Client: The target is putative Fe(2+) transport protein A from Helicobacter pylori: MTLNEAIKDKTYEIVEIANCDEALKKRFLSFGIHEGVQCTLLHSSMKKATLSIKINRIQVALRSHEAQYLIIKESAQE

The starting antibody Fv is: VH: QVQLQESGPGLVKPSQTLSLTCSFSGFSLSTLGSVVGWIRQPSGKGLEWLAHIYWVDLKFYNPSLKSRLTISKDTSKNQVSLKITSVTAADTAVYFCARIDPANFGTDSWGQGTLVTVSS VL: DIQMTQSTSSLSASVGDRVTITCRASQSIDELLNWYQQKPGKAVKLLIYWADELQSGVPSRFSGSGSGTDYTLTISSLQQEDFATYFCQQVYTDEYTFGQGTKLEIK

This is the structural model for those sequences.
């Protein structure tokens, strides 16, 4: 499942960054987004075109066309 | 409280480089995930986004001006700078610096602006 | 480059009126649109982000709506302090663009 399918206030583990352009990879790495990192969905726009997530103690927005490249699974600890 | 203040030369001759500095307080580029940008407005006209820079060295520029723009930061001084090379009268404007919230892409705190006039 | 068009450059209205300001994008922007208020002598103020989310401290008479390419800012009952210039902005890409602005004047 991708980060676009995340449920509010639930924590996920990023298991893969799908193939995307170098600019978007740079954005993910700049936010500390990589395999094994946990994130929590905090807020989304009404139509889920934009997501605000907590990751590495910061809050950042990702557009749905960015978040689709983040493959997630539910965290074993919630 | 978030505050931003622009500093610039006031008057610049054509073909020279315009240098602007944004000094800010109430947030830091090093620890809070904040983003600082530059916007300009010619007299009686609309707003034009120029560039923005993240707490990491991730930068974005207006594509029509990219060859003339350089944005940089000095995190230790809480300052962000913009340079515009080869200025013409079309670069006469009020220049604003502003904070962009990375959690929603809203530009939620603006400086008062500084006028820069390009004239002989 | 995503072009943002505010087809009305100036709008006259009276206190108490319901006012609607429109903004059109040159492509779908997935509700990634902000609204700003500018008054002479004052800092520019963010009103709305994500097309319809009200920024903290903004009066509830302001609202936003729209989807795809077409967006609106509505003031439900115009107040004296609302006479200003209003700008839309797309944030669908990191190369942000603004509409040209709509000046709201007292009739």
């Amino acid at each position: 499942m991708t980060l676009n399918e995340a449920i509010k206030d639930k924590t996920y583990e990023i298991v893969e960054i799908a193939n995307c352009d170098e600019a978007l990879k740079k954005r993910f790495l700049s936010f500390g987004i990589h395999e094994g990192v946990q994130c929590t969905l905090l807020h989304s726009s009404m139509k889920k075109a934009t997501l605000s997530i907590k990751i590495n103690r910061i809050q950042v927005a990702l557009r749905s066309h960015e978040a689709q490249y983040l493959i997630i699974k539910e965290s074993a600890q919630e | 409280q978030v505050q931003l203040q622009e500093s610039g030369p006031g008057l610049v001759k054509p073909s020279q480089t315009l240098s602007l500095t944004c000094s800010f307080s109430g947030f830091s580029l090093s620890t809070l995930g904040s983003v600082v940008g530059w916007i300009r407005q010619p007299s009686g006209k609309g707003l034009e986004w120029l560039a923005h820079i993240y707490w990491v060295d991730l930068k974005f520029y207006n594509p029509s001006l990219k060859s003339r723009l350089t944005i940089s930061k000095d995190t230790s001084k809480n300052q962000v700078s913009l340079k515009i090379t080869s200025v013409t009268a079309a670069d006469t404007a009020v220049y604003f610096c502003a904070r962009i919230d990375p959690a929603n892409f809203g530009t939620d705190s603006w400086g008062q602006g500084t006028l820069v006039t390009v004239s002989s | 480059d995503i072009q943002m068009t505010q087809s009305t450059s100036s709008l006259s209205a009276s206190v108490g009126d319901r006012v609607t300001i429109t903004c059109r994008a040159s492509q779908s922007i997935d509700e990634l649109l902000n609204w700003y208020q500018q008054k002479p002598g004052k800092a520019v103020k963010l009103l709305i982000y994500w097309a319809d989310e009200l920024q903290s401290g903004v009066p509830s008479r302001f609202s936003g709506s729209g989807s795809g390419t077409d967006y609106t800012l509505t003031i439900s009952s115009l107040q004296q302090e609302d006479f200003a210039t209003y700008f839309c902005q797309q944030v669908y890409t990191d190369e942000y663009t603004f509409g040209q602005g709509t000046k709201l004047e007292i009739k």

Consultant: All structures and binding changes here are computational predictions, not observations.

Client: Numbering each chain sequentially, I mark heavy and light residues H: and L:, leaving target residues unprefixed. H:Thr107 has no steady target contact, and the L:Val91 backbone hydrogen-bonds to Arg63. Would H:Thr107Phe with L:Val91Thr help or hurt the interaction?

Consultant: Hurt slightly, in the prediction, so the starting design remains the template, our best so far. L:Thr91 keeps the bond and H:Phe107 finds no partner, while H:Pro102 loses its backbone bond to Ala61, a possible cause.

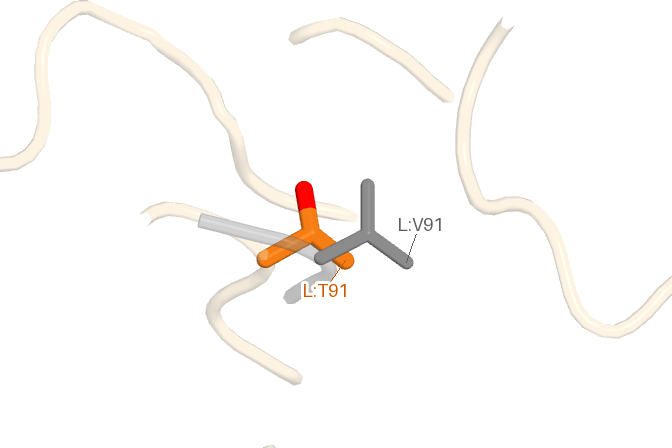
L:Val91Thr, with the old side chain gray and the new orange; target residues, otherwise blue, are too distant to draw. Here and below, any dashes link polar atoms that lie close in one sampled model; only those that persist from model to model count as bonds in the text.

Client: H:Trp55 rests against Phe31, Ile58 and Val60, L:Glu31 grazes Lys47 and Ala49, and L:Leu32 meets Thr50 and Arg63. Do H:Trp55Asn, L:Glu31Asp and L:Leu32Trp tend to improve or spoil binding?

Consultant: They improve predicted binding greatly, and all enter the template. H:Asn55 hydrogen-bonds to Ser30, as does the H:Gly33 backbone, and L:Asp31 brushes Thr50. L:Trp32 covers Thr50, Ala61, Leu62 and Arg63 and bonds to the Ala49 backbone. Its indole offers a broad face and a donor that leucine lacks, while the smaller asparagine may let the heavy loops settle closer.

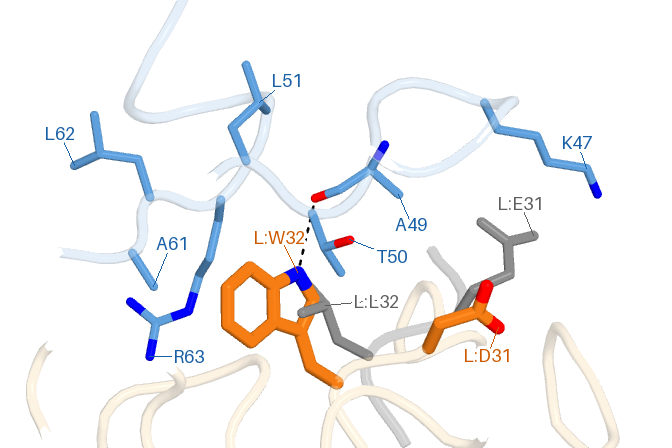
L:Leu32Trp and L:Glu31Asp with target Lys47, Ala49, Thr50, Ala61, Leu62 and Arg63.

Client: H:Val56 contacts Lys26, Leu29 and Ser30, H:Ala103 meets Gln59, and H:Asn104 skims Ala61. State whether combining H:Val56Lys, H:Ala103Gly and H:Asn104His is favourable or unfavourable.

Consultant: Unfavourable, as modelled. H:Gly103 gains a backbone bond to Gln59 and H:His104 still skims Ala61, but H:Lys56 leaves Lys26, and the H:Asn55 bond to Ser30 goes. Repulsion between the lysines may contribute.

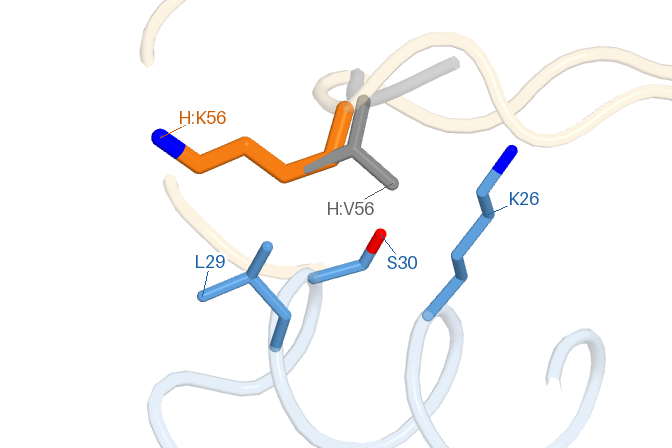
H:Val56Lys with target Lys26, Leu29 and Ser30.

Client: Neither H:Asp101 nor L:Gln55 steadily touches the target. Hypothetically, would H:Asp101Gly with L:Gln55Glu make binding worse or better?

Consultant: Worse, by prediction. Neither new residue makes contact, yet L:Trp32 loses its Ala49 bond and L:Trp50 leaves His43 and Thr50. Any effect is presumably indirect.

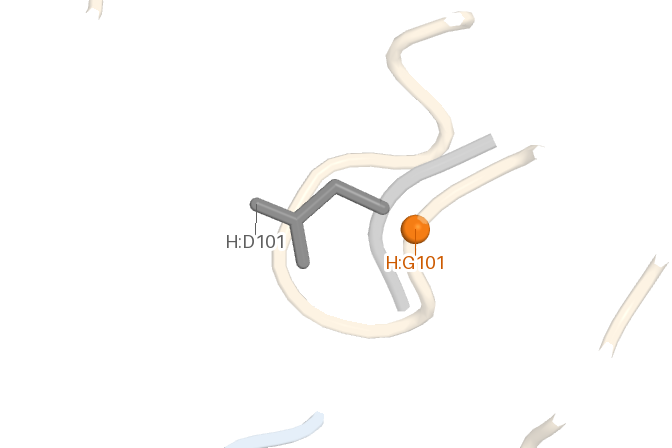
H:Asp101Gly, with no target residue near enough to draw.

Client: H:Phe60 lies against Ala23, and H:Pro102 shares a backbone bond with Ala61. Do H:Phe60Tyr and H:Pro102Met make the association less stable?

Consultant: Yes, the computed association becomes less stable. H:Met102 keeps that bond and reaches Phe31, while H:Tyr60 only grazes Ala23. Arg27 loses its bonds to H:Tyr54 and L:Asp94, and Ser30 its bond to H:Asn55, which probably outweighs the added hydrophobic contact.

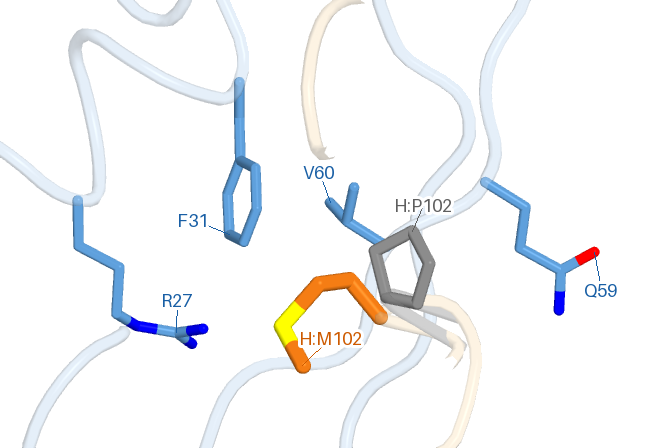
H:Pro102Met with target Arg27, Phe31, Gln59 and Val60.

Client: H:Thr31, like H:Asp101, has no lasting target contact. Would H:Thr31Ser with H:Asp101Gly help or hurt?

Consultant: Neither, really, in the prediction, so the template stays. Both positions remain out of contact, and L:Trp50 slips off Thr50 at little apparent cost.

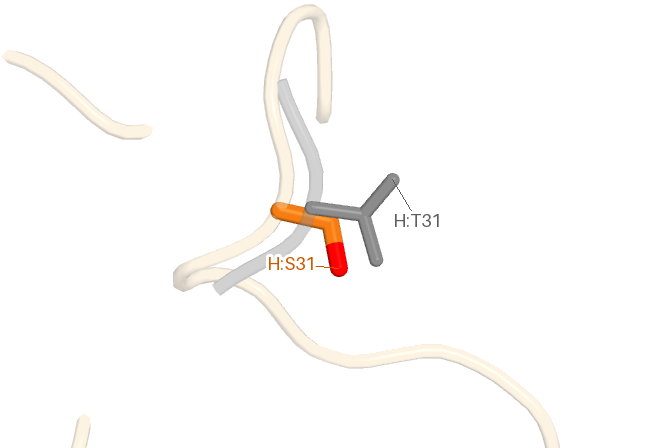
H:Thr31Ser, with no target residue near enough to draw.

Client: H:Leu32 touches Gly32 and Asn56, H:Tyr54 bonds to Arg27 and lies against it and Phe31, and H:Pro102 pairs with the Ala61 backbone. Do H:Leu32Tyr, H:Tyr54Glu and H:Pro102Ile tend to improve or spoil binding?

Consultant: They tend to spoil predicted binding. H:Tyr32 meets Ser30 and Gly32, H:Ile102 adds Phe31, and H:Glu54 forms a salt bridge with Arg27. That bridge may not repay the lost aromatic packing and H:Asn55 bond, though this step isolates no substitution.

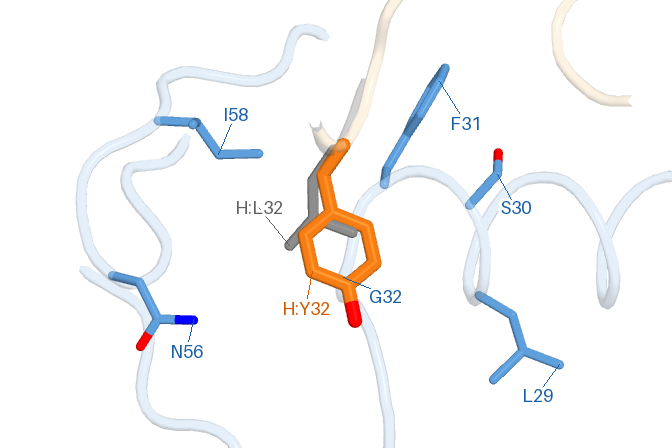
H:Leu32Tyr with target Ser30, Phe31, Gly32 and Asn56.

Client: State whether pairing H:Thr31Ser with L:Gln55Glu, both at positions without steady contact, is favourable or unfavourable.

Consultant: Slightly favourable, as computed, and both join the template. No contact changes to explain it. Each fares less well when paired with H:Asp101Gly, hinting that the glycine is a liability.

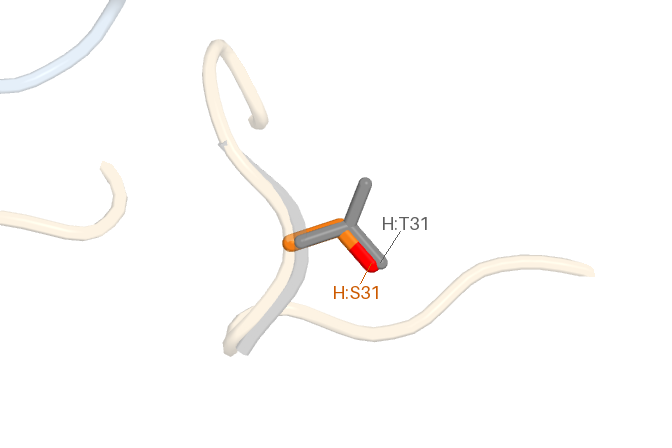
H:Thr31Ser, with the target too distant to appear.

Client: L:Asp30 sits against Ala49. Hypothetically, would L:Asp30Glu make binding worse or better?

Consultant: Slightly better, by prediction, and it is carried forward. The longer side chain keeps the charge and lightly brushes Ala49, Thr50 and Ser64, contacts too faint to give a firm reason.

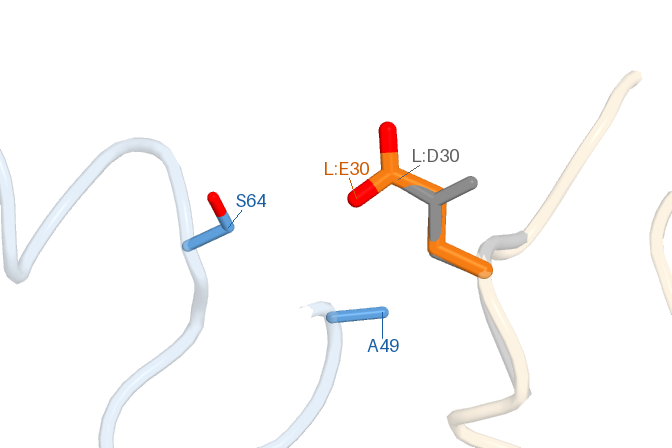
L:Asp30Glu with target Ala49 and Ser64.

Client: H:Leu58 nestles against Ala23, Lys26 and Arg27, and L:Asp31 grazes Thr50. Do H:Leu58Trp and L:Asp31Asn make the association less stable?

Consultant: Yes, it is predicted to be far less stable. No reliable binding arrangement emerges, so the new contacts are unknown. Tryptophan may be too bulky against this helix, but the lost light-chain charge could also matter.

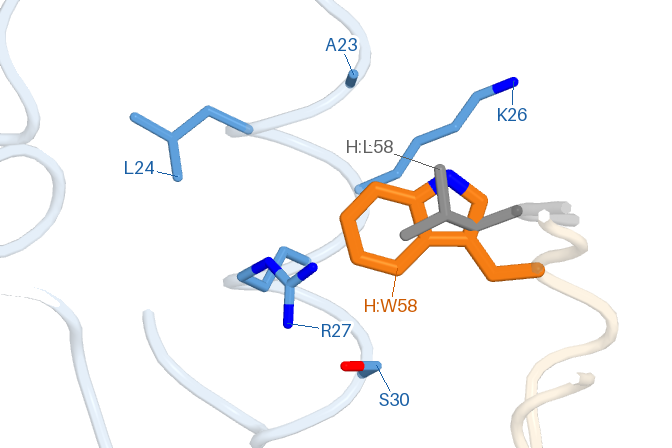
H:Leu58Trp with target Ala23, Leu24, Lys26, Arg27 and Ser30.

Client: H:Phe105, in CDR-H3, contacts Phe31, Ala61 and Arg63. Would H:Phe105Pro help or hurt?

Consultant: Hurt, and greatly, as modelled. Proline scarcely reaches Ala61, and the hydrogen bonds from H:Asn55 and L:Trp32 disappear. The aromatic ring probably bridges the target's helix and strand, whereas proline is short and may distort the loop.

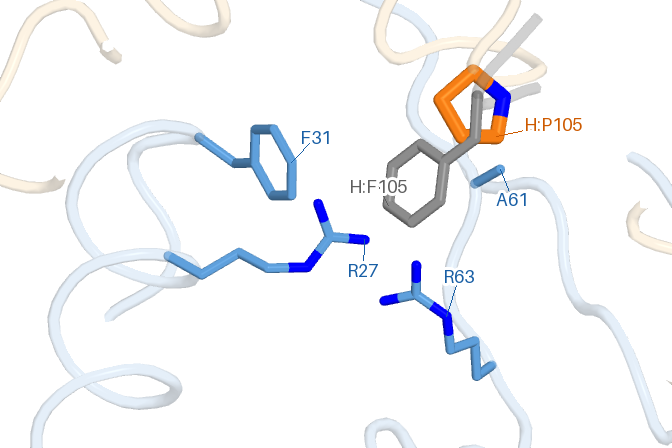
H:Phe105Pro with target Arg27, Phe31, Ala61 and Arg63.

Client: H:Ala103 rests on Gln59, and L:Tyr96 just reaches Arg63. Do H:Ala103Leu and L:Tyr96Ser tend to improve or spoil binding?

Consultant: They spoil predicted binding severely. H:Leu103 adds Val60, but L:Ser96 makes no steady contact, H:Phe105 leaves Arg63, and H:Asn55 loses its bond. Crowding by leucine or loss of support from tyrosine could be responsible.

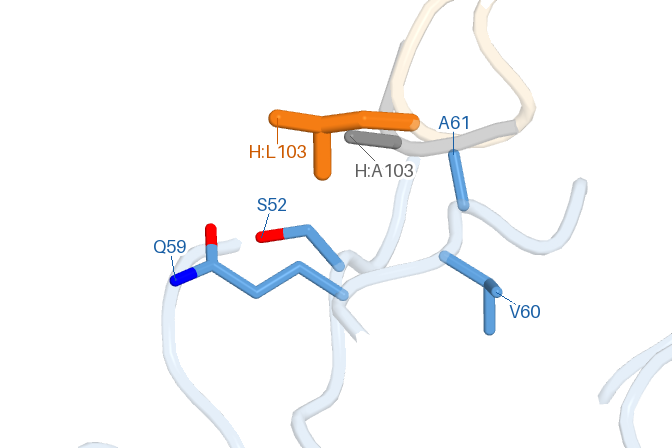
H:Ala103Leu with target Ser52, Gln59, Val60 and Ala61.

Client: L:Trp32 bonds to Ala49 and covers Thr50, Ala61, Leu62 and Arg63. State whether the reversion L:Trp32Leu is favourable or unfavourable.

Consultant: Unfavourable, in the prediction. Leucine retains only Thr50 and Arg63, and L:Asp94 loses its bridge to Arg27. This step isolates the tryptophan's value, which likely comes from its wider surface and hydrogen bond.

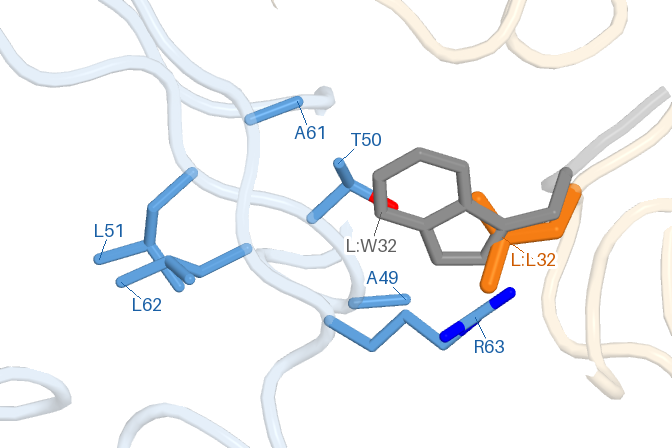
L:Trp32Leu with target Ala49, Thr50, Ala61, Leu62 and Arg63.

Client: H:Ser31 has no steady contact, H:Asn55 bonds to Ser30, and L:Tyr92 touches His65 while its backbone bonds to Arg63. Hypothetically, would H:Ser31Thr, H:Asn55Trp and L:Tyr92Phe make binding worse or better?

Consultant: Far worse, as computed. H:Thr31 stays out of contact and L:Phe92 preserves the tyrosine's contacts. H:Trp55 bonds to the Ser30 backbone instead, while H:Leu32 leaves Gly32 and Asn56, and H:Tyr54 no longer lies along Arg27. Bulk at H:55 is a plausible but unproven cause.

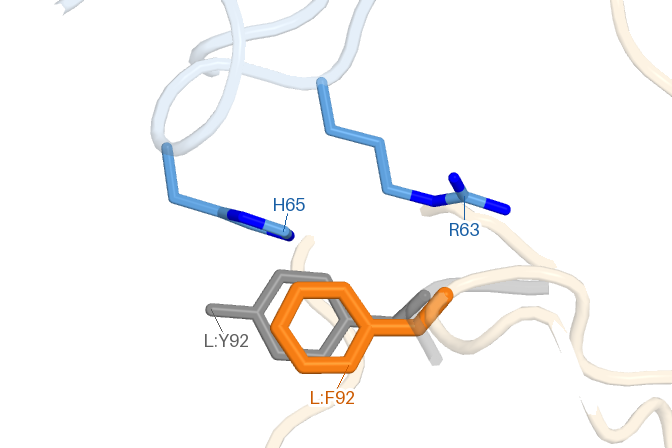
L:Tyr92Phe with target Arg63 and His65.

Client: H:Leu32 lies against Gly32 and Asn56. Does H:Leu32Phe make the association less stable?

Consultant: No, predicted stability is about the same, and the template keeps leucine. The ring adds Phe31 and Ile58, but L:Asp94 loses its Arg27 salt bridge, perhaps cancelling the gain.

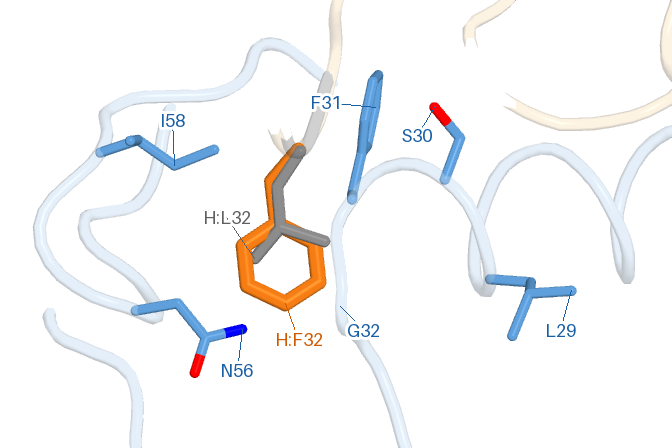
H:Leu32Phe with target Phe31, Gly32, Asn56 and Ile58.

Client: Which design is best overall?

Consultant: The one carrying H:Thr31Ser, H:Trp55Asn, L:Asp30Glu, L:Glu31Asp, L:Leu32Trp and L:Gln55Glu, predicted to bind far better than the start: VH: QVQLQESGPGLVKPSQTLSLTCSFSGFSLSSLGSVVGWIRQPSGKGLEWLAHIYNVDLKFYNPSLKSRLTISKDTSKNQVSLKITSVTAADTAVYFCARIDPANFGTDSWGQGTLVTVSS VL: DIQMTQSTSSLSASVGDRVTITCRASQSIEDWLNWYQQKPGKAVKLLIYWADELESGVPSRFSGSGSGTDYTLTISSLQQEDFATYFCQQVYTDEYTFGQGTKLEIK

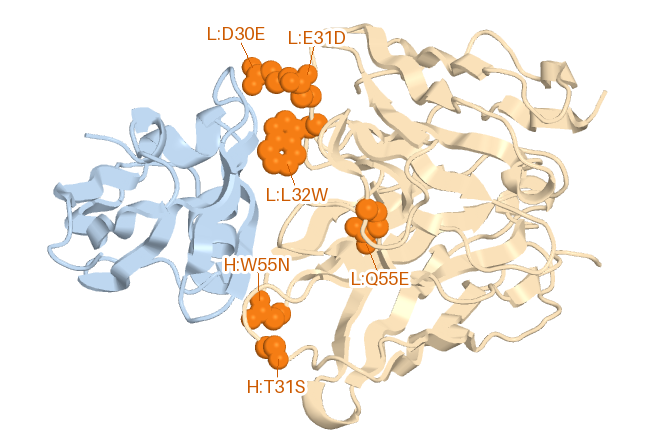
The final complex, target pale blue and binder pale orange, with side chains that differ from the start as orange spheres.

Client: What does this target want from a binder?

Consultant: The predictions favour large aromatics around Ala61 and Arg63: L:Trp32, which also bonds to the Ala49 backbone, and H:Phe105, which reaches Phe31. Single substitutions support both.

Along the helix from Ala23 to Phe31, they favour small, polar H:Asn55 at Ser30, aromatic H:Tyr54 at Arg27, and modest hydrophobic side chains at H:56 and H:58, though that evidence comes from combined substitutions. Acidic H:Asp57 and L:Asp94 complement Lys26, Arg27 and Arg63, while the backbones of H:Pro102, L:Val91 and L:Tyr92 hold Ala61 and Arg63.

With the same caution, they argue against bulk at H:55, H:58 and H:103, lysine at H:56, and replacing H:Pro102. Extra hydrophobic contact brings no predicted gain in the steps where the existing bonds to Arg27 or Ser30 are lost with it.